# A minibinder against phosphinothricin N-acetyltransferase

The starting design was a helical minibinder of 69 residues that lay against phosphinothricin N-acetyltransferase mainly through its third and fourth helices. All structures and binding effects described here were computed, and none is an experimental finding.

Target sequence: MSTKENINNTISRDEILKDIKFRLADVSDTKEILDIYAPYITDTAITFEYDIPSIEEFRGRIEHISLEYPYVVCTYKDEIIGYAYAHRYGERAAFQWDVELSIYLDMNYKSLGIGKILYNKVIEILKLQNVQNIYACITSANDKSIKFHEKMGFEFIGIFKDTGYKFDKWYDITWFGMRVKDKNEKPAKVKNIKDIDFKEISAILETN

Starting binder: SRTIKELADILKSNPELREQMKKYGLDNFDPSDKDELEEFAELLNYNADIFSDEELEVLKELRRAIFRM

The two are predicted to dock like this:
């Protein structure tokens, strides 16, 4: 395991933001990504997963998602410090234009503005894929994420009350949505991420 | 440790990349040119699903070597 600096001591936010980079994840990133995710499982109700998945199971999740949707990592000095991905909202064909976003930052790299950049990159790739609706599902344990999604231009949809159970209590789930295409037109066929020219993806990932 | 050229040559040998590399002018590049290497690594990462675990470790090593340039 790599040792990470305590980012909240004295290191300048601007120094970090100068050196961050973004790329698509692959399955060789499984352990680094899971190391970011695992503390959210054990220490928070931000995810409703109870148990840390095995490396093999988590590898399969990354592989499956990456075949169809963006799975993007943020690196600092060649170490992964955050990731975001989309997955299909529902299996029925009528839902093919709908996705749900997820984002996790290394706990030492939160509140630096990295989340906004990472989300925007995933959203821009999804627009190239002709995705129409982007949803986010946020637990009541995560007030900062609610404000974050509002500032990103997501619209409040509603609250599912007492839906997640963890740490001997019930949590609400707040749903947000962003409509990224004109709803009054027939949607173009959704594209797989592998149908998008690599130069277009690369340009999005390199631009802030 | 392996050189950037050695790492790149291993990954270039994957036949599923041949047409993509030619399409983007990346089948013959200067291994001392960091910008060309970064573009090459980006093309490889875009195609990462075709690589074996061994090749993915080589790609990881290549990314680290480019970072240190």
């Amino acid at each position: 395991m790599s040792t990470k600096e305590n980012i909240n001591n004295t290191i300048s936010r601007d120094e970090i933001l100068k050196d961050i980079k973004f790329r698509l994840a692959d399955v060789s990133d499984t352990k680094e990504i899971l190391d970011i995710y695992a503390p959210y499982i054990t220490d928070t109700a931000i995810t409703f997963e109870y148990d840390i998945p095995s490396i093999e199971e988590f590898r399969g999740r990354i592989e499956h998602i990456s075949l169809e949707y963006p799975y993007v990592v943020c690196t600092y000095k060649d170490e992964i410090i955050g990731y975001a991905y989309a997955h299909r909202y529902g299996e029925r064909a009528a839902f093919q234009w709908d996705v749900e976003l997820s984002i996790y930052l290394d706990m030492n790299y939160k509140s630096l503005g990295i989340g906004k950049i990472l989300y925007n990159k995933v959203i821009e790739i999804l627009k190239l894929q002709n995705v129409q609706n982007i949803y986010a599902c946020i637990t009541s344990a995560n007030d900062k994420s609610i404000k974050f999604h509002e500032k990103m231009g997501f619209e409040f949809i509603g609250i599912f009350k007492d839906t997640g159970y963890k740490f001997d209590k019930w949590y609400d789930i707040t749903w947000f949505g962003m409509r990224v295409k004109d709803k009054n037109e027939k949607p173009a066929k959704v594209k797989n991420i592998k149908d998008i020219d690599f130069k277009e993806i690369s340009a999005i990932l390199e631009t802030n | 440790s392996r050189t950037i050229k050695e790492l790149a040559d291993i990954l270039k040998s994957n036949p599923e990349l041949r047409e993509q590399m030619k399409k983007y002018g990346l089948d013959n590049f200067d291994p001392s040119d960091k910008d060309e290497l970064e573009e090459f690594a980006e093309l490889l990462n875009y195609n990462a699903d075709i690589f074996s675990d061994e090749e993915l470790e080589v790609l990881k090593e290549l990314r680290r070597a480019i970072f240190r340039m």

Binder Y24 on helix 2 and E42, L43 and Y46 on helix 3 gathered around the target's F198. Nearby, binder E39 and D49 formed salt bridges with target K199 and K194, respectively. Helix 4 covered a more polar surface, pairing binder D53 with target R59, binder R63 with target D26, and binder R64 with target D78.

Each variant was made from and compared with the reference, meaning the best design so far, initially the starting design.

## The F198 patch and the D26 loop

What E39Q and Y46R together produced was much weaker predicted binding. In the reference, binder E39 paired with target K199, while binder Y46 lay against target F198 and I201 and hydrogen-bonded to the backbone of K194 and I196. The variant could not be placed reliably on the target. Losing either the charge pair or the aromatic ring could have mattered, and this variant did not separate them.

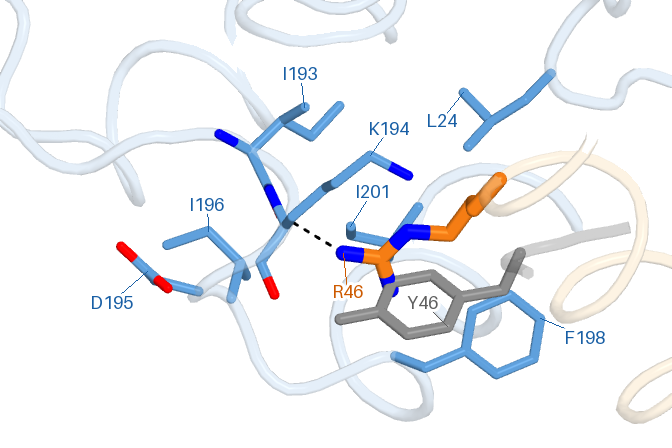
Binder Y46R near target K194, I196, F198 and I201, with the old side chain gray, the new one orange and target residues blue. The close-ups each come from a single predicted structure, whose polar contacts are dashed; the text follows the consensus of the predictions, so the two can differ.

After Y24R and N45W, the predicted affinity was far lower. Binder Y24 had rested on target F198 and K199, and binder N45, on helix 3, had only grazed target R23, L24 and D26. No dependable binding arrangement emerged. A charge beside the hydrophobic patch or a bulky indole in place of a small amide may have been responsible.

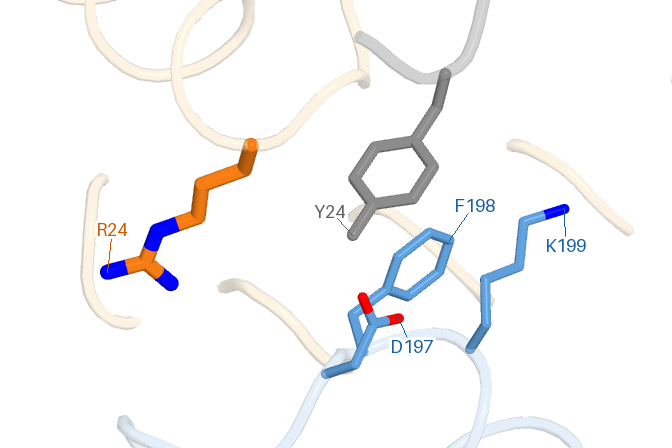
Binder Y24R, overlaid on the reference pose, near target D197, F198 and K199.

Carrying L56S, the binder was predicted to attach much less firmly. Binder L56, on helix 4, had merely brushed target D26, V27 and S28, yet the serine variant had no clear position on the target. Such light contacts hardly explained the loss, though leucine may also have supported the helix, which serine favors less.

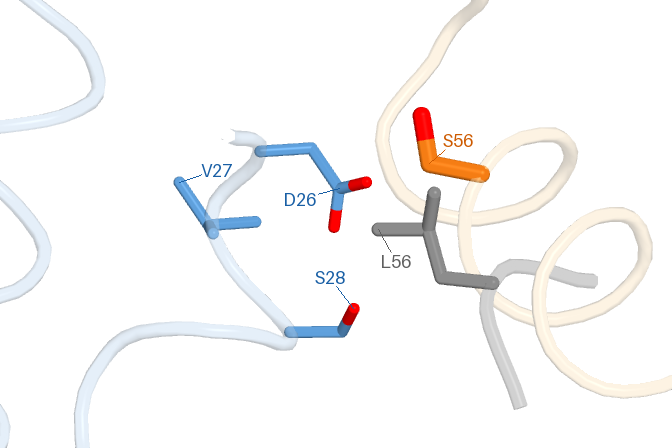
Binder L56S, overlaid on the reference pose, beside target D26, V27 and S28.

Once Y46M was in the sequence, modelled affinity was far lower. The bound arrangement became uncertain with only this helix 3 position changed. Methionine is hydrophobic, but it has neither the flat ring that met target F198 and I201 nor a hydroxyl for the target backbone. Hydrophobicity alone was apparently insufficient here.

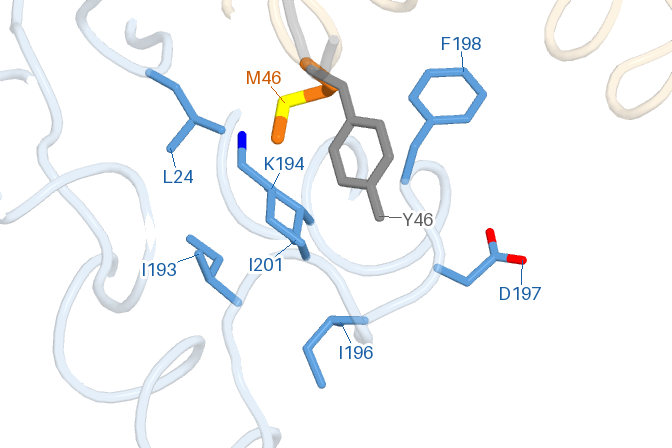
Binder Y46M, overlaid on the reference pose, among target K194, I196, F198 and I201.

Following Y46N and E57Q, the binder was expected to bind far more weakly. Binder E57, on helix 4, had no lasting target contact, and the variant gave no trustworthy complex. Asparagine at binder position 46 could offer hydrogen bonds but lacked tyrosine's reach and surface. That reading agreed with Y46M, although a contribution from E57Q could not be excluded.

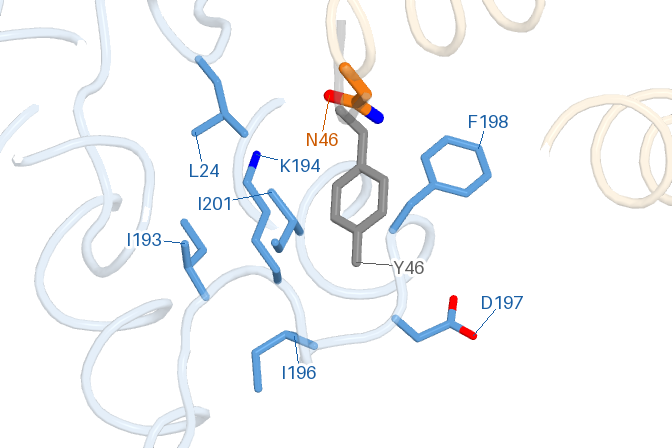
Binder Y46N, overlaid on the reference pose, among target K194, I196, F198 and I201.

Under N45D, predicted binding was much worse. Binder N45 had sat lightly against target R23, L24 and D26, and the aspartate variant could not be positioned with confidence. Because the two side chains are similar in size, charge was the likelier cause, perhaps through repulsion from target D26.

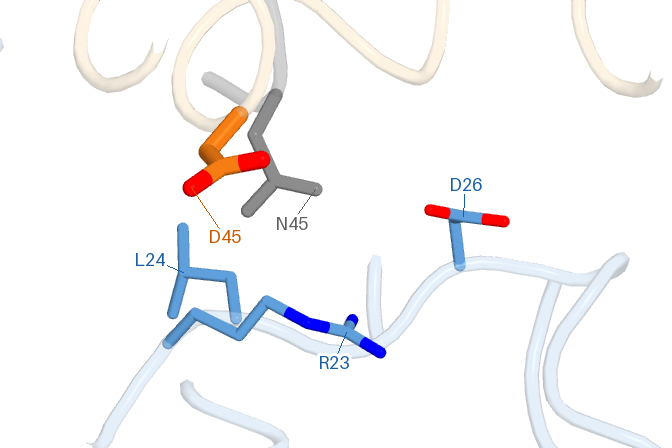
Binder N45D, overlaid on the reference pose, beside target R23, L24 and D26.

What E42Y and L43V produced was far weaker computed binding. Both binder residues had touched target F198, and E42 had also hydrogen-bonded to target S202. The new contacts were too uncertain to read. Tyrosine might have crowded the site, or the shorter, branched valine might have loosened the packing and helix 3 itself.

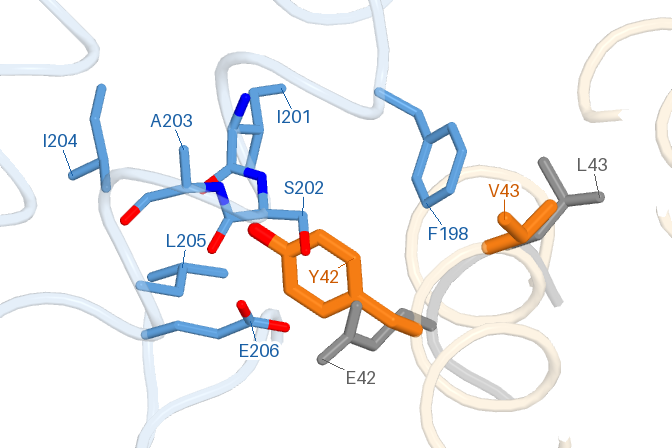
Binder E42Y and L43V, overlaid on the reference pose, near target F198, S202 and E206.

## Along helix 4

After D53K, the expected affinity was much lower. Binder D53 had formed a salt bridge with target R59, and the variant had no well-defined placement. Lysine would set one positive charge against another, plausibly turning attraction into repulsion. The starting design remained the reference.

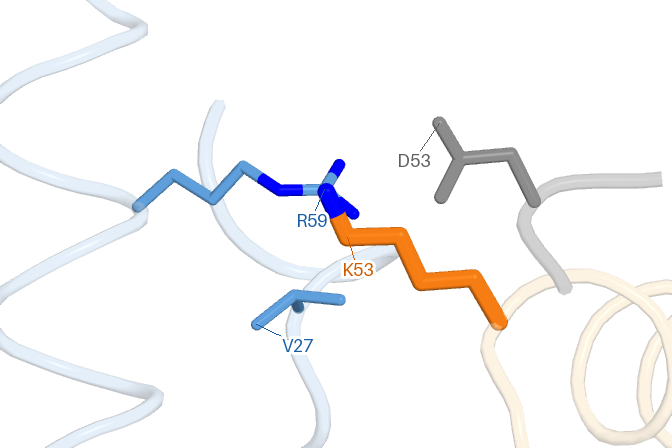
Binder D53K, overlaid on the reference pose, near target V27 and R59.

Carrying R68K, the binder was predicted to attach more firmly. Neither arginine nor lysine made steady target contact from this position near the binder's end. Elsewhere, binder N45 settled against target R23, but no direct contact explained the gain. R68K was carried forward into the reference.

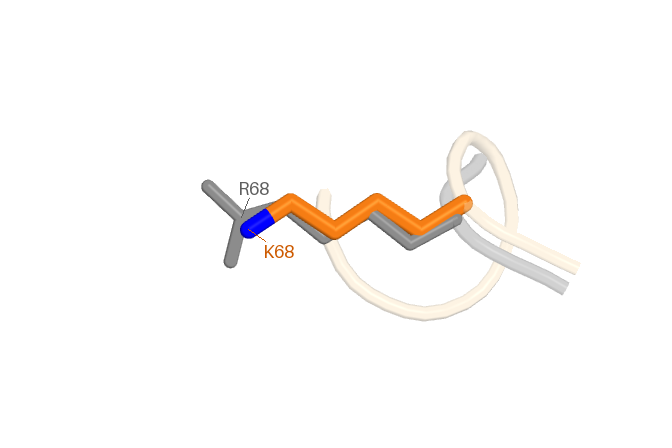
Binder R68K, with no target residue close enough to be drawn.

Once F67H was in the sequence, computed affinity was higher. Binder F67 had lain against K77 and D78 in a target loop, and histidine kept the same partners. A smaller, polar ring may have suited these charged neighbors better while still offering a flat packing surface. F67H joined the reference.

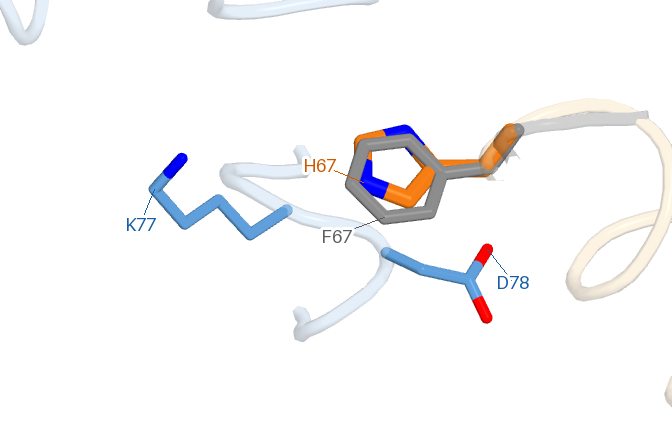
Binder F67H against target K77 and D78.

## The target's strand and the surfaces beside it

Following E42Q, the binder was modelled to bind more strongly. In the current reference, binder E42 hydrogen-bonded to target S202 and lay against it and the similarly charged E206. Glutamine instead hydrogen-bonded to the backbone of F22, in a target strand, and leaned on target F198, which binder E39 now also touched. Removing the charge probably relieved repulsion while preserving length and hydrogen bonding. E42Q was kept.

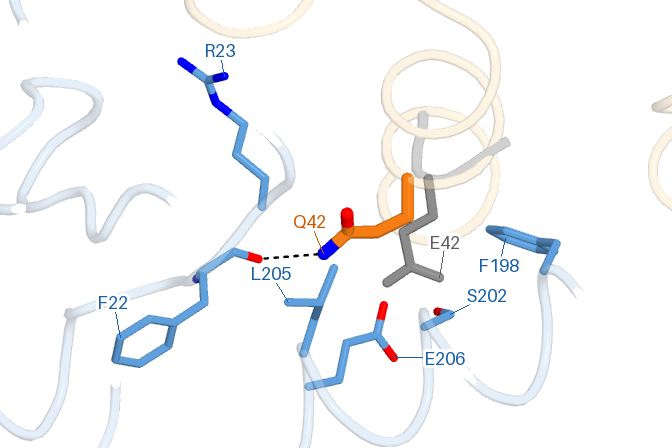
Binder E42Q among target F22, F198, S202 and E206.

Under Y46R, this time alone, predicted binding was far worse. Binder Y46 had still packed against target F198 and I201 and bonded to the backbone of K194 and I196, whereas the arginine variant had no convincing fit. Arginine can donate hydrogen bonds, but it is flexible and charged. Together with the methionine and asparagine variants, this suggested that the site favored a rigid ring with a polar tip.

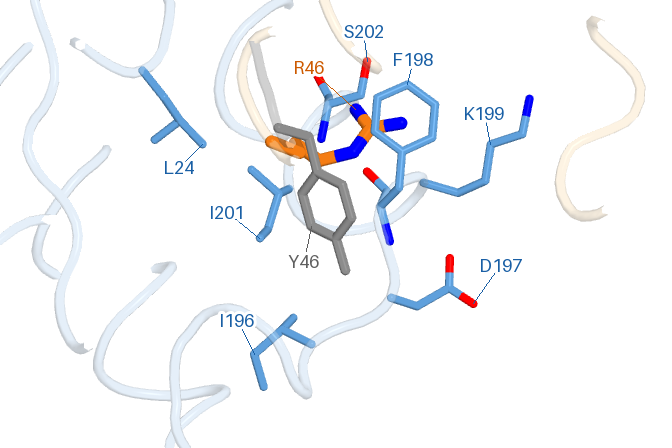
Binder Y46R, overlaid on the reference pose, near target I196, F198 and I201.

What R63K produced was much weaker modelled binding. Binder R63, on helix 4, had formed a salt bridge with target D26 and packed against target R23 despite their shared charge. Lysine preserved the charge, yet no reliable complex resulted. Arginine's flat guanidinium group can stack on another arginine while engaging a carboxylate, so its shape probably mattered.

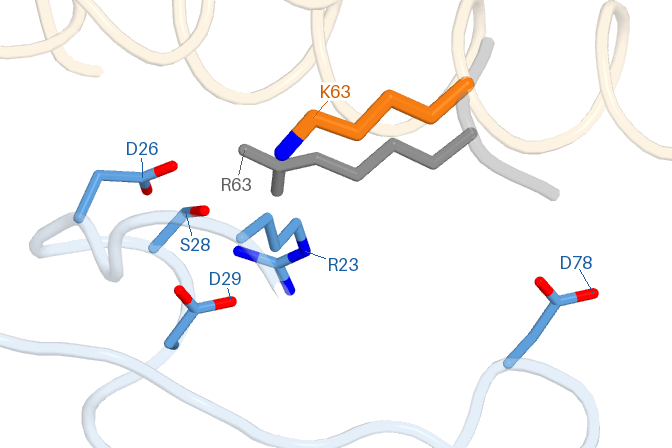
Binder R63K near target R23, D26 and D29.

## Along helix 3

After A8V and D49H, the predicted affinity was higher. Binder position 8, on helix 1, had no stable target contact before or after. Binder D49 had touched target L67 and formed a salt bridge with target K194, whereas histidine packed against both. Ring packing may have outweighed the lost charge pair, or valine may have helped within the binder. Their effects were not separated, and both substitutions entered the reference.

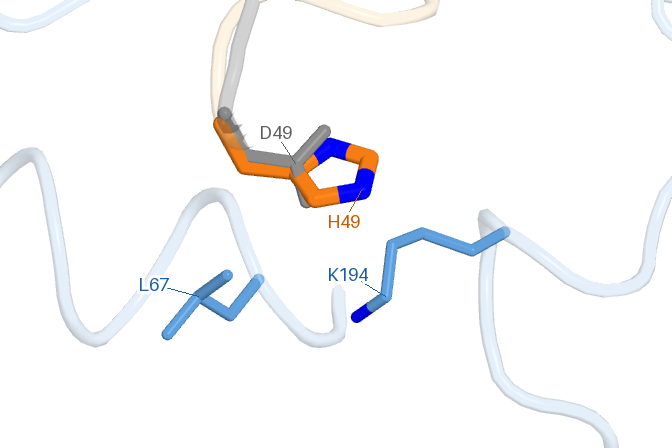
Binder D49H beside target L67 and K194.

Carrying D35K, the binder was expected to attach with about equal firmness. Neither side chain at this helix 3 position engaged the target consistently, which probably explained why a charge reversal was tolerated. The substitution was not carried forward.

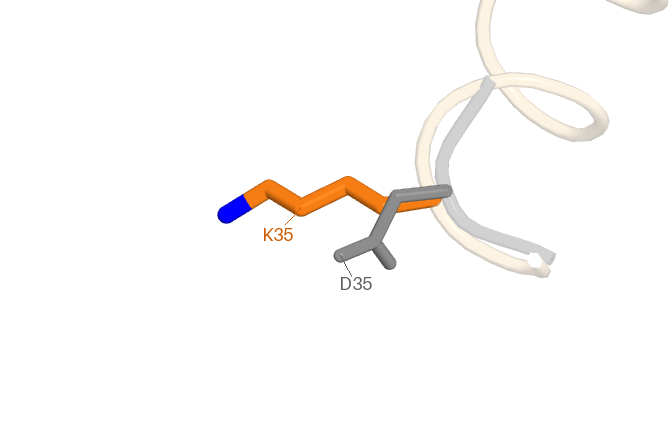
Binder D35K, with no target residue near enough to be shown.

Once E39K was in the sequence, predicted affinity was lower. Binder E39 had rested on target F198 and paired with target K199, while lysine only skimmed target F198 and E206. Binder N45 also lost its packing against target R23. Target D197 gained a salt bridge with binder K23, along with hydrogen bonding and packing from binder Y24, but these apparently did not compensate. The reference kept E39.

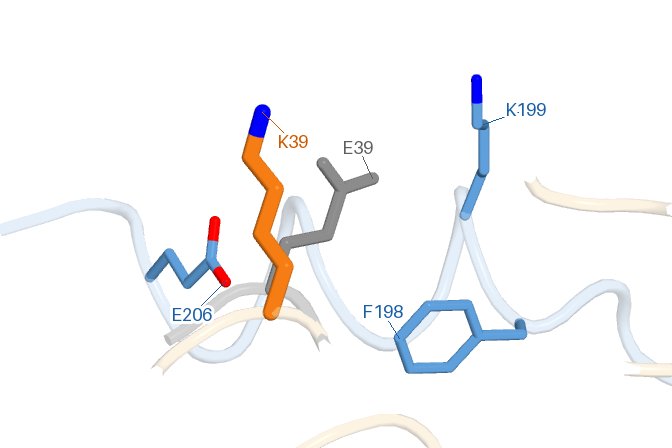
Binder E39K near target F198, K199 and E206.

Following T3I and E39K together, the binder was computed to bind far more weakly. Binder position 3, in a loop, made no persistent target contact with either side chain. Binder K39 now formed a salt bridge with target E206 in place of glutamate's contacts with F198 and K199, and binder Y24 lost its hydrogen bond to the target's F198 backbone. Both E39K variants pointed to a preference for glutamate, although the larger loss here could not be tied to any contact made by T3I.

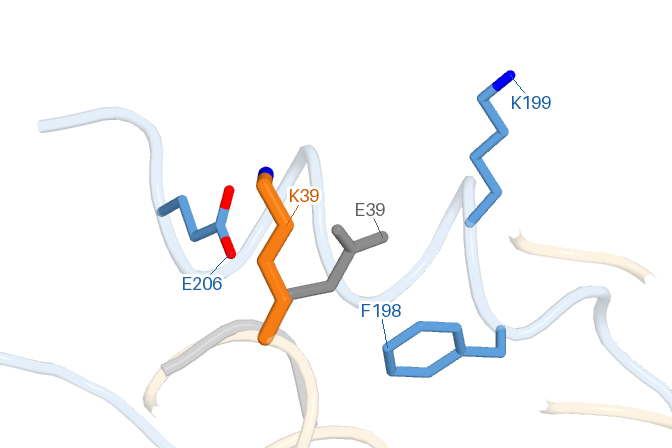
Binder E39K, in the variant also carrying T3I, near target F198, K199 and E206.

## The whole interface

The best design carried A8V, E42Q, D49H, F67H and R68K. It was predicted to bind far better than the starting design, with a confidently modelled interface.

Final binder: SRTIKELVDILKSNPELREQMKKYGLDNFDPSDKDELEEFAQLLNYNAHIFSDEELEVLKELRRAIHKM

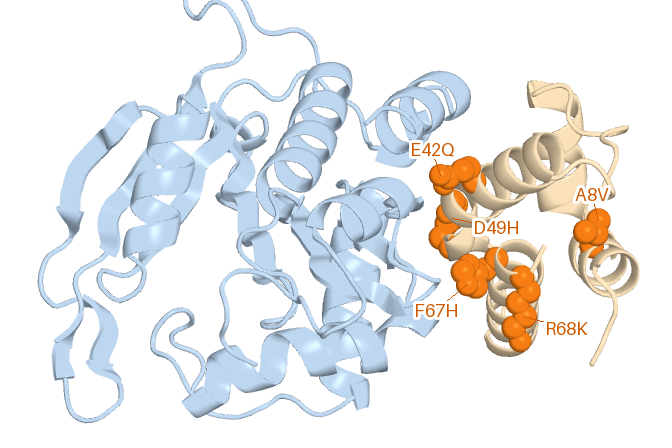
The final complex, with the target pale blue, the binder pale orange and side chains that differ from the start as orange spheres.

The predictions favored a binder that surrounded target F198 with Y24, E39, Q42, L43 and Y46. Tyrosine at binder position 46 had the clearest support, combining ring packing with hydrogen bonds to the target backbone. Position 42 did better with a neutral amide than with an acid near target E206. Binder Y24 and L43 were changed only alongside other residues, so their individual requirements remained uncertain.

Around this center, the predictions favored acids at binder positions 39 and 53, facing target K199 and R59, and arginine at binder position 63, against target R23 and D26. They also favored keeping binder N45 and L56 near the target's D26 loop. Histidine suited binder position 67 and possibly position 49, where it arrived together with A8V.

The changes to avoid, by these predictions, were nonaromatic replacements for binder Y46, charge reversals at binder positions 39 and 53, an acid at 45, serine at 56, and even the seemingly conservative lysine at 63.